Nanobody mutations against human brain fatty acid-binding protein

The starting design was a 122-residue nanobody (VHH) that could not be placed with confidence on its target, human brain fatty acid-binding protein. All structures and outcomes here are computed predictions, untested by experiment. Residues are numbered sequentially along each chain, not by an antibody scheme.

Target sequence: VEAFCATWKLTNSQNFDEYMKALGVGFATRQVGNVTKPTVIISQEGDKVVIRTLSTFKNTEISFQLGEEFDETTADDRNCKSVVSLDGDKLVHIQKWDGKETNFVREIKDGKMVMTLTFGDVVAVRHYEKA

Starting design: EVQLVESGGRLVRTGGSLRLSCAASGRTSSIYLYGWFRQAPGKEREVVAAIRVSDGTTWHADFVKGRFTISRDNAKNTVYLQMNSLKPEDTAVYYCAAERGFGSGDDGLDYWGQGTQVTVSS

Folding the sequences together gives this model.
Amino acid sequence: VEAFCATWKLTNSQNFDEYMKALGVGFATRQVGNVTKPTVIISQEGDKVVIRTLSTFKNTEISFQLGEEFDETTADDRNCKSVVSLDGDKLVHIQKWDGKETNFVREIKDGKMVMTLTFGDVVAVRHYEKA
Amino acid sequence: EVQLVESGGRLVRTGGSLRLSCAASGRTSSIYLYGWFRQAPGKEREVVAAIRVSDGTTWHADFVKGRFTISRDNAKNTVYLQMNSLKPEDTAVYYCAAERGFGSGDDGLDYWGQGTQVTVSS
């Protein structure tokens, strides 16, 4: 998990509006999301990993042990049962709510973090660089 | 049902100030977020500012940051947009919008006002 521990700034986003729309996020919230460039801070605190997402509209923080289910309230107010685990060199984050599932796959490519977000047939990709 | 009525749009000089108002009426208790949008001729509608009802958190687009301020008067059920240091580029129809429930509706905001024209002359 050490490769992911850094302060990351969003630099590119592809198809994120369609991902949010598929999740049921309303138009005004999607427009804010489309123009917001969050800072994501990933750190390790003891046996837990902490991911802080900072933006001008909403700040979130999750703290978890890899492979262990935890309760997560998302920025779009879903109450999820979530698991974050390592699959090889990828950090895989699964969120489940109301019989539905979405996942984020984070991986390091050429010193940049690439996050792939999947919900059903909808795939979004967001690129981050170290701040 | 929720109705939104904007007012306050007019012609102003570059560098001037203007305050837009959006009066909300009806069943407003279900509203999660209010927003100001604008649309200039030949351009797509764009979000200017938003305010979340539950805790008053505000957001402003980068192109208006430091110049425009969204606010809400809970007692009057009215949302404001204070517009300072106006530029000709701010010329547009300004719309108030309200969104019911976070994560509801794929078609955007549930309610829109009729719009109020702001014209900034050089």
């Amino acid at each position: 998990v050490e490769a992911f521990c850094a302060t990351w700034k969003l630099t590119n986003s592809q198809n994120f509006d369609e991902y949010m729309k598929a999740l049921g996020v309303g138009f005004a919230t999607r427009q804010v999301g489309n123009v917001t460039k969050p800072t994501v801070i990933i750190s390790q605190e003891g046996d837990k990993v902490v991911i802080r997402t900072l933006s001008t509209f909403k700040n979130t923080e999750i703290s978890f042990q890899l492979g262990e289910e935890f309760d997560e309230t998302t920025a779009d107010d879903r109450n999820c049962k979530s698991v974050v685990s390592l699959d090889g060199d990828k950090l895989v984050h699964i969120q489940k709510w109301d019989g539905k599932e979405t996942n984020f796959v984070r991986e390091i490519k050429d010193g940049k973090m690439v996050m792939t977000l999947t919900f059903g047939d909808v795939v979004a990709v967001r690129h981050y660089e170290k701040a | 049902e929720v109705q939104l009525v904007e007012s306050g749009g007019r012609l102003v000089r570059t560098g001037g100030s203007l305050r837009l108002s959006c009066a909300a009426s009806g069943r407003t208790s279900s509203i999660y977020l209010y927003g100001w949008f604008r649309q200039a001729p030949g351009k797509e509608r764009e979000v200017v500012a938003a305010i979340r009802v539950s805790d008053g958190t505000t957001w402003h687009a980068d192109f208006v940051k430091g110049r425009f301020t969204i606010s809400r008067d809970n007692a009057k059920n009215t949302v404001y947009l204070q517009m300072n240091s106006l530029k000709p580029e701010d010329t547009a129809v300004y719309y108030c919008a309200a969104e019911r429930g976070f994560g509801s509706g794929d078609d955007g905001l549930d309610y829109w006002g009729q719009g109020t024209q702001v014209t900034v002359s050089s």

Trial 1 tested E99D in CDR3, and the predicted effect was beneficial. The binder now had a defined pose, with Asp99 against target Gly26 and Thr29, hydrogen bonding to Thr29 and to the backbone of Ala28 and Thr29. A target helix begins here, and exposed backbone amides at a helix start suit a carboxylate. The shorter aspartate probably positioned that group better than glutamate. This variant became the baseline, the best design so far.

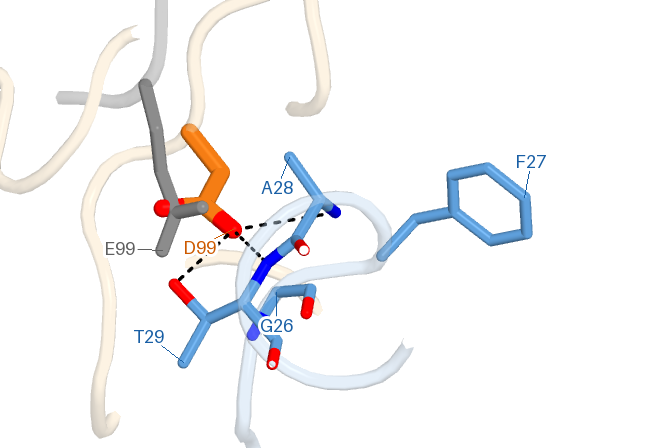
E99D beside target Gly26, Phe27, Ala28 and Thr29, with the old side chain gray, the new one orange and target residues blue. Each close-up shows one of several predicted models, with close polar atoms joined by dashes; only those that persist from model to model count as bonds in the text.

With R52S/F102P/D110Y in trial 2, the binder was predicted to bind more tightly. Ser52 in CDR2 removed a positive charge near target Lys58, plausibly relieving repulsion, but only grazed target Phe57, where arginine had packed. In CDR3, Pro102 gave up phenylalanine's packing against target Leu23, Arg78 and Trp97, while Tyr110 kept contact with target Phe27 without aspartate's backbone hydrogen bond. Their effects could not be separated, and all three were carried forward.

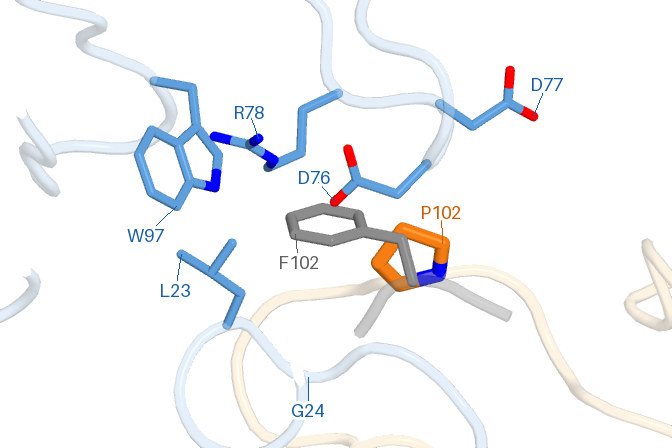
F102P with target Leu23, Gly24, Asp76, Asp77, Arg78 and Trp97.

In trial 3, predicted binding after Y32G/Y110D was on par with the baseline. Removing Tyr32 from CDR1 cost its hydrogen bond and packing with target Thr29, while Asp110 bonded to the backbone of target Phe27 and Ala28. Loss and gain may have cancelled. Neither mutation was kept.

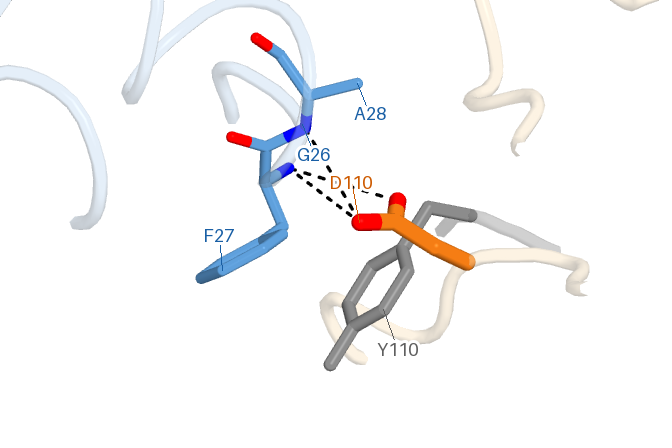
Y110D beside target Gly26, Phe27 and Ala28.

Judged against the baseline, L33D/D99F/Y110I in trial 4 greatly diminished predicted binding and was dropped. No reliable pose remained. Leu33 in CDR1 had rested against target Ala28, Thr29 and Phe57, and Tyr110 against target Phe27. A charge at position 33 or the loss of Asp99's hydrogen bonds could explain the result, but no mutation was isolated.

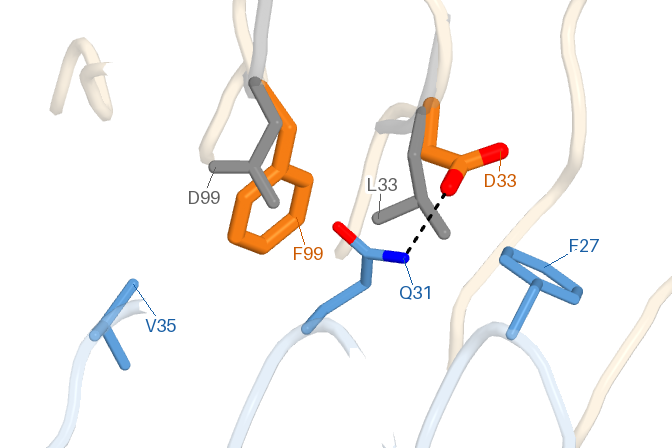
D99F and L33D with target Phe27, Gln31 and Val35, the old binder overlaid on the new pose.

The binder carrying P102N, trial 5, matched the baseline in predicted binding. Proline had only brushed target Gly24 and Asp76, and asparagine found no lasting contact, so there was apparently little to lose. Pro102 stayed.

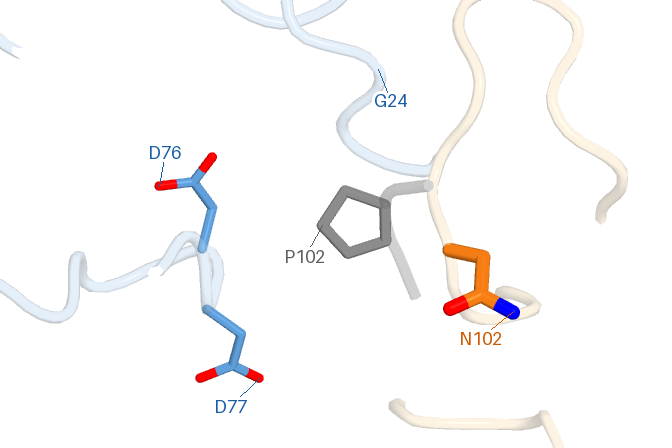
P102N near target Gly24, Asp76 and Asp77.

Trial 6 tested G108N in CDR3, and the predicted effect was inconsequential. Gly108's backbone hydrogen bond to target Gly24 disappeared, and asparagine supplied no replacement. New packing elsewhere, including binder Trp59 on target Thr36, may have compensated. The baseline was unchanged.

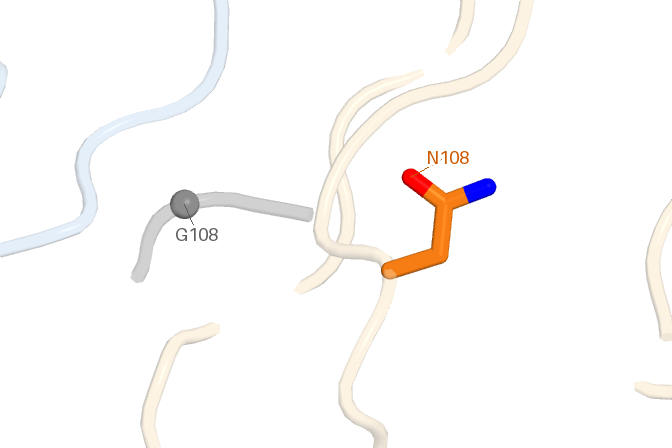
G108N with the old binder overlaid on the new pose and no target residue close enough to draw.

With Y32S/D106P in trial 7, the binder was predicted to bind less tightly. Ser32 lost tyrosine's contacts with target Thr29. In CDR3, Asp106 had made no steady contact, and proline only skimmed target Lys21 and Arg30. Since losing Tyr32 had been tolerated in trial 3, proline may have strained the loop, although that was not tested alone. Both mutations were discarded.

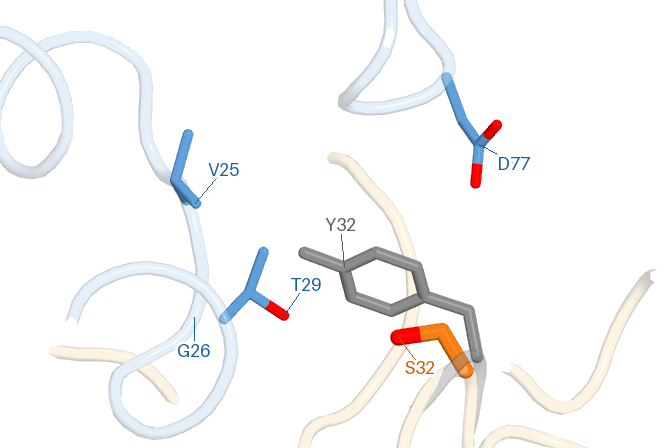
Y32S with target Val25, Gly26, Thr29 and Asp77.

In trial 8, predicted binding after A97Y/P102N was far worse than the baseline's, and the pose became uncertain. P102N alone had been neutral, which pointed to A97Y. Ala97, at the base of CDR3, lay just within reach of target Ala28, probably leaving no room for a ring. Neither was retained.

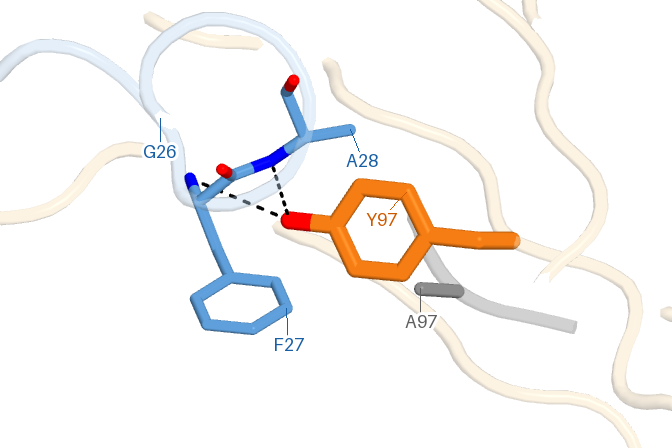
A97Y beside target Gly26, Phe27 and Ala28.

Judged against the baseline, T57S/Y110E in trial 9 improved predicted binding. Ser57 in CDR2 lay against target Phe57 and Lys58, as threonine had. Glu110 kept the packing on target Phe27 and added a hydrogen bond to its backbone, placing a second carboxylate at the helix start. That bond may have helped, as may new packing by binder Tyr32, Ser52 and Leu109. The pair joined the baseline.

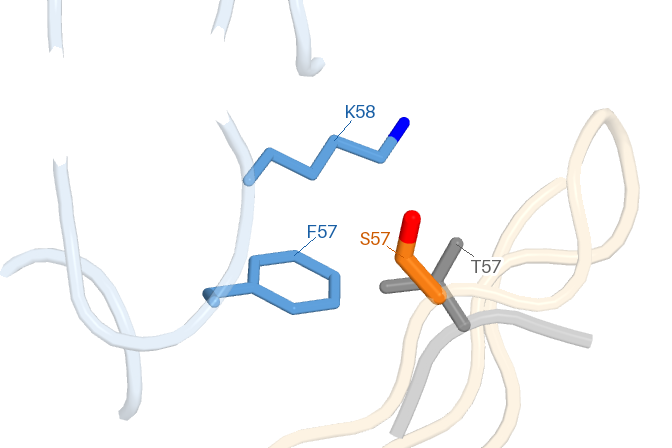
T57S beside target Phe57 and Lys58.

The binder carrying S54R, trial 10, equalled the baseline in predicted binding. Ser54 in CDR2 had scarcely reached target Lys58, whereas arginine formed a salt bridge with target Asp77. Binder Pro102 and Leu109, however, lost packing on target Asp77 and Gly24, respectively, perhaps offsetting it. Ser54 stayed.

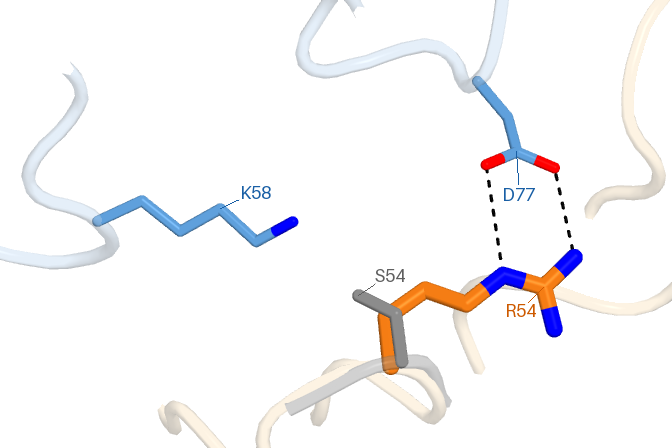
S54R with target Lys58 and Asp77.

Trial 11 tested D99W, and the predicted effect was severely detrimental. The binder no longer had a dependable pose. Asp99 had hydrogen bonded to target Thr29 and the backbone from Phe27 to Thr29, a network that a bulky indole cannot reproduce. This single mutation supported aspartate's role as an anchor and was rejected.

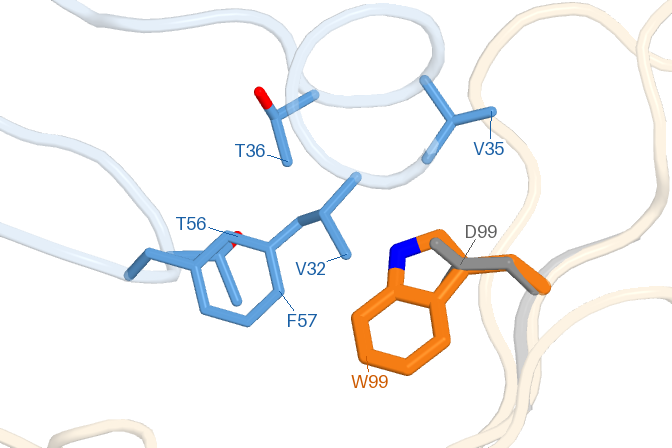
D99W with target Val32, Val35, Thr36, Thr56 and Phe57, the old binder overlaid on the new pose.

With L33R/T58S in trial 12, the binder was predicted to bind much less tightly. Arg33 gained a hydrogen bond to target Thr29 but lost leucine's packing on target Ala28, and neighbouring Tyr32 lost packing on target Thr29, Asp76 and Asp77. Binder position 58 in CDR2 made only glancing contact before and after, so the long, charged arginine was the likelier cause. The pair was dropped.

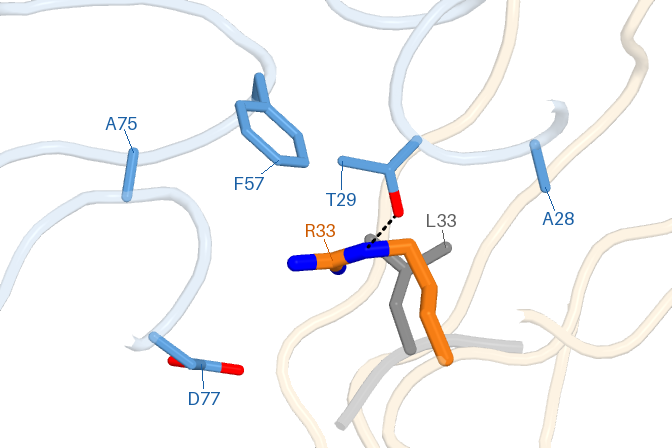
L33R among target Ala28, Thr29, Phe57, Ala75 and Asp77.

In trial 13, predicted binding after E110W was worse than the baseline's. Tryptophan still lay on target Phe27 but lost the bond to its backbone. Tyrosine had managed without that bond, so the larger ring may also have shifted the binder, consistent with lost packing on target Asp76, Asp77 and Arg78. Glu110 stayed.

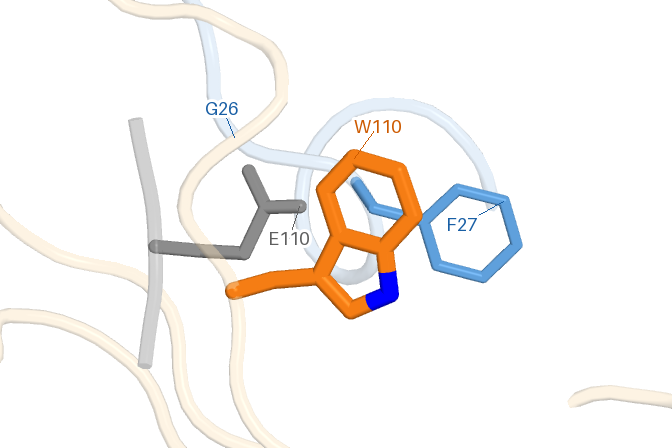
E110W beside target Gly26 and Phe27.

Judged against the baseline, L109S in trial 14 left predicted binding essentially unchanged. This CDR3 residue traded packing on target Val25 for a hydrogen bond to the backbone of target Gly24, apparently an even exchange. The mutation was not kept.

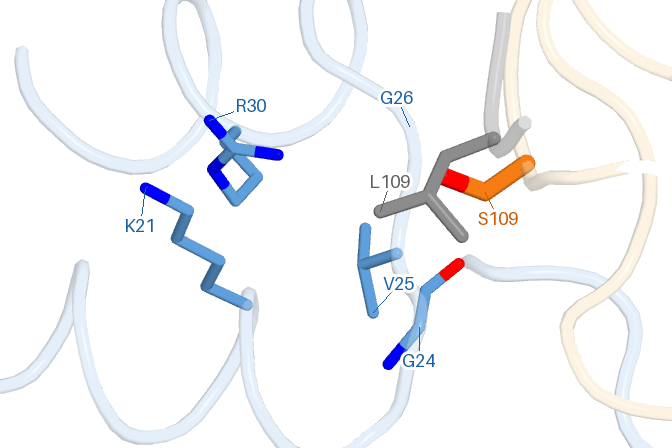
L109S with target Lys21, Gly24, Val25, Gly26 and Arg30.

The binder carrying S57L/W59S, trial 15, fell far short of the baseline in predicted binding. Trp59 in CDR2 had covered target Val32, Val35, Thr56 and Phe57, of which serine reached only Phe57. Leu57 kept the earlier contacts and added target Asn59. Uncovering the largely hydrophobic patch was the more plausible cause, though the mutations were not separated. Both were discarded.

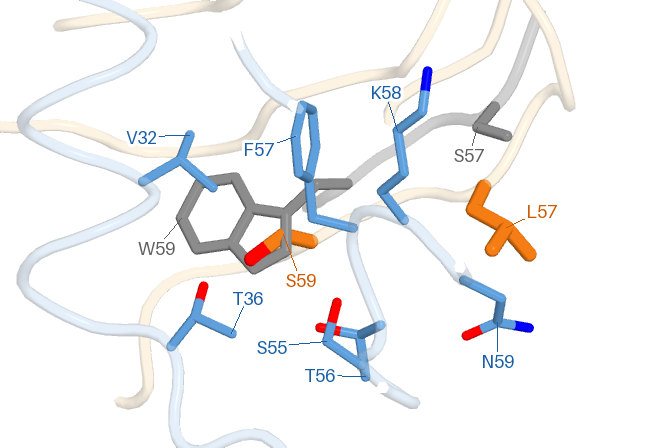
W59S and S57L with target Val32, Thr36, Thr56, Phe57, Lys58 and Asn59.

Trial 16 tested Y32S/E110Y, and the predicted effect was slightly beneficial. Ser32 gave up tyrosine's hydrogen bond to target Thr29 and its packing, barely reaching target Asp77. Tyr110 stayed on target Phe27 without the backbone bond. These losses did not explain the gain, which may have arisen elsewhere: binder Leu33 packed on target Thr29, and binder Ser54 and Gly108 hydrogen bonded to target Asp77 and Gly24, respectively. Both mutations were kept.

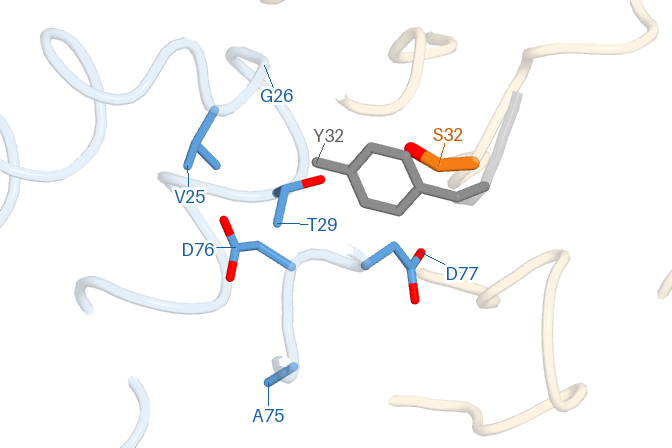
Y32S with target Val25, Gly26, Thr29, Ala75, Asp76 and Asp77.

The trial 16 design was the best overall. It differed from the start by Y32S/R52S/T57S/E99D/F102P/D110Y and was predicted to bind far better, with a confidently modelled interface.

Final design: EVQLVESGGRLVRTGGSLRLSCAASGRTSSISLYGWFRQAPGKEREVVAAISVSDGSTWHADFVKGRFTISRDNAKNTVYLQMNSLKPEDTAVYYCAADRGPGSGDDGLYYWGQGTQVTVSS

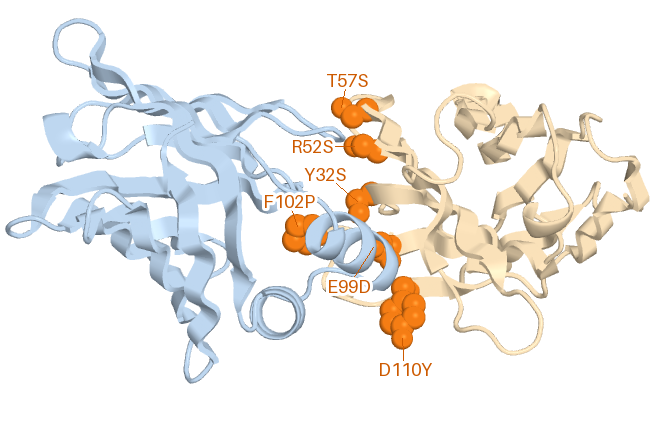
The final complex, with the target pale blue, the binder pale orange and side chains that differ from the start as orange spheres.

Overall, the predictions favored a short carboxylate, binder Asp99, at the start of the target's Phe27 to Thr29 helix, with hydrophobic packing around it. Binder Leu33 met target Ala28, Thr29 and Phe57, and the large ring of binder Trp59 spanned target Val32, Val35, Thr56 and Phe57. Target Phe27 was contacted by binder Tyr110 and by framework Phe37 and Trp112, the latter two never varied. Binder position 110 accepted tyrosine or an acidic residue, and small serines at 52 and 57 accompanied gains beside target Phe57 and Lys58. Binder positions 54, 102, 108 and 109 tolerated the single mutations tried, and an added salt bridge or hydrogen bond there brought no predicted benefit. The predictions argued against tryptophan at binder positions 99 or 110 and bulk at 97 and, less certainly because they came in combinations, against charge at 33, a small residue at 59, proline at 106 and a positive charge at 52.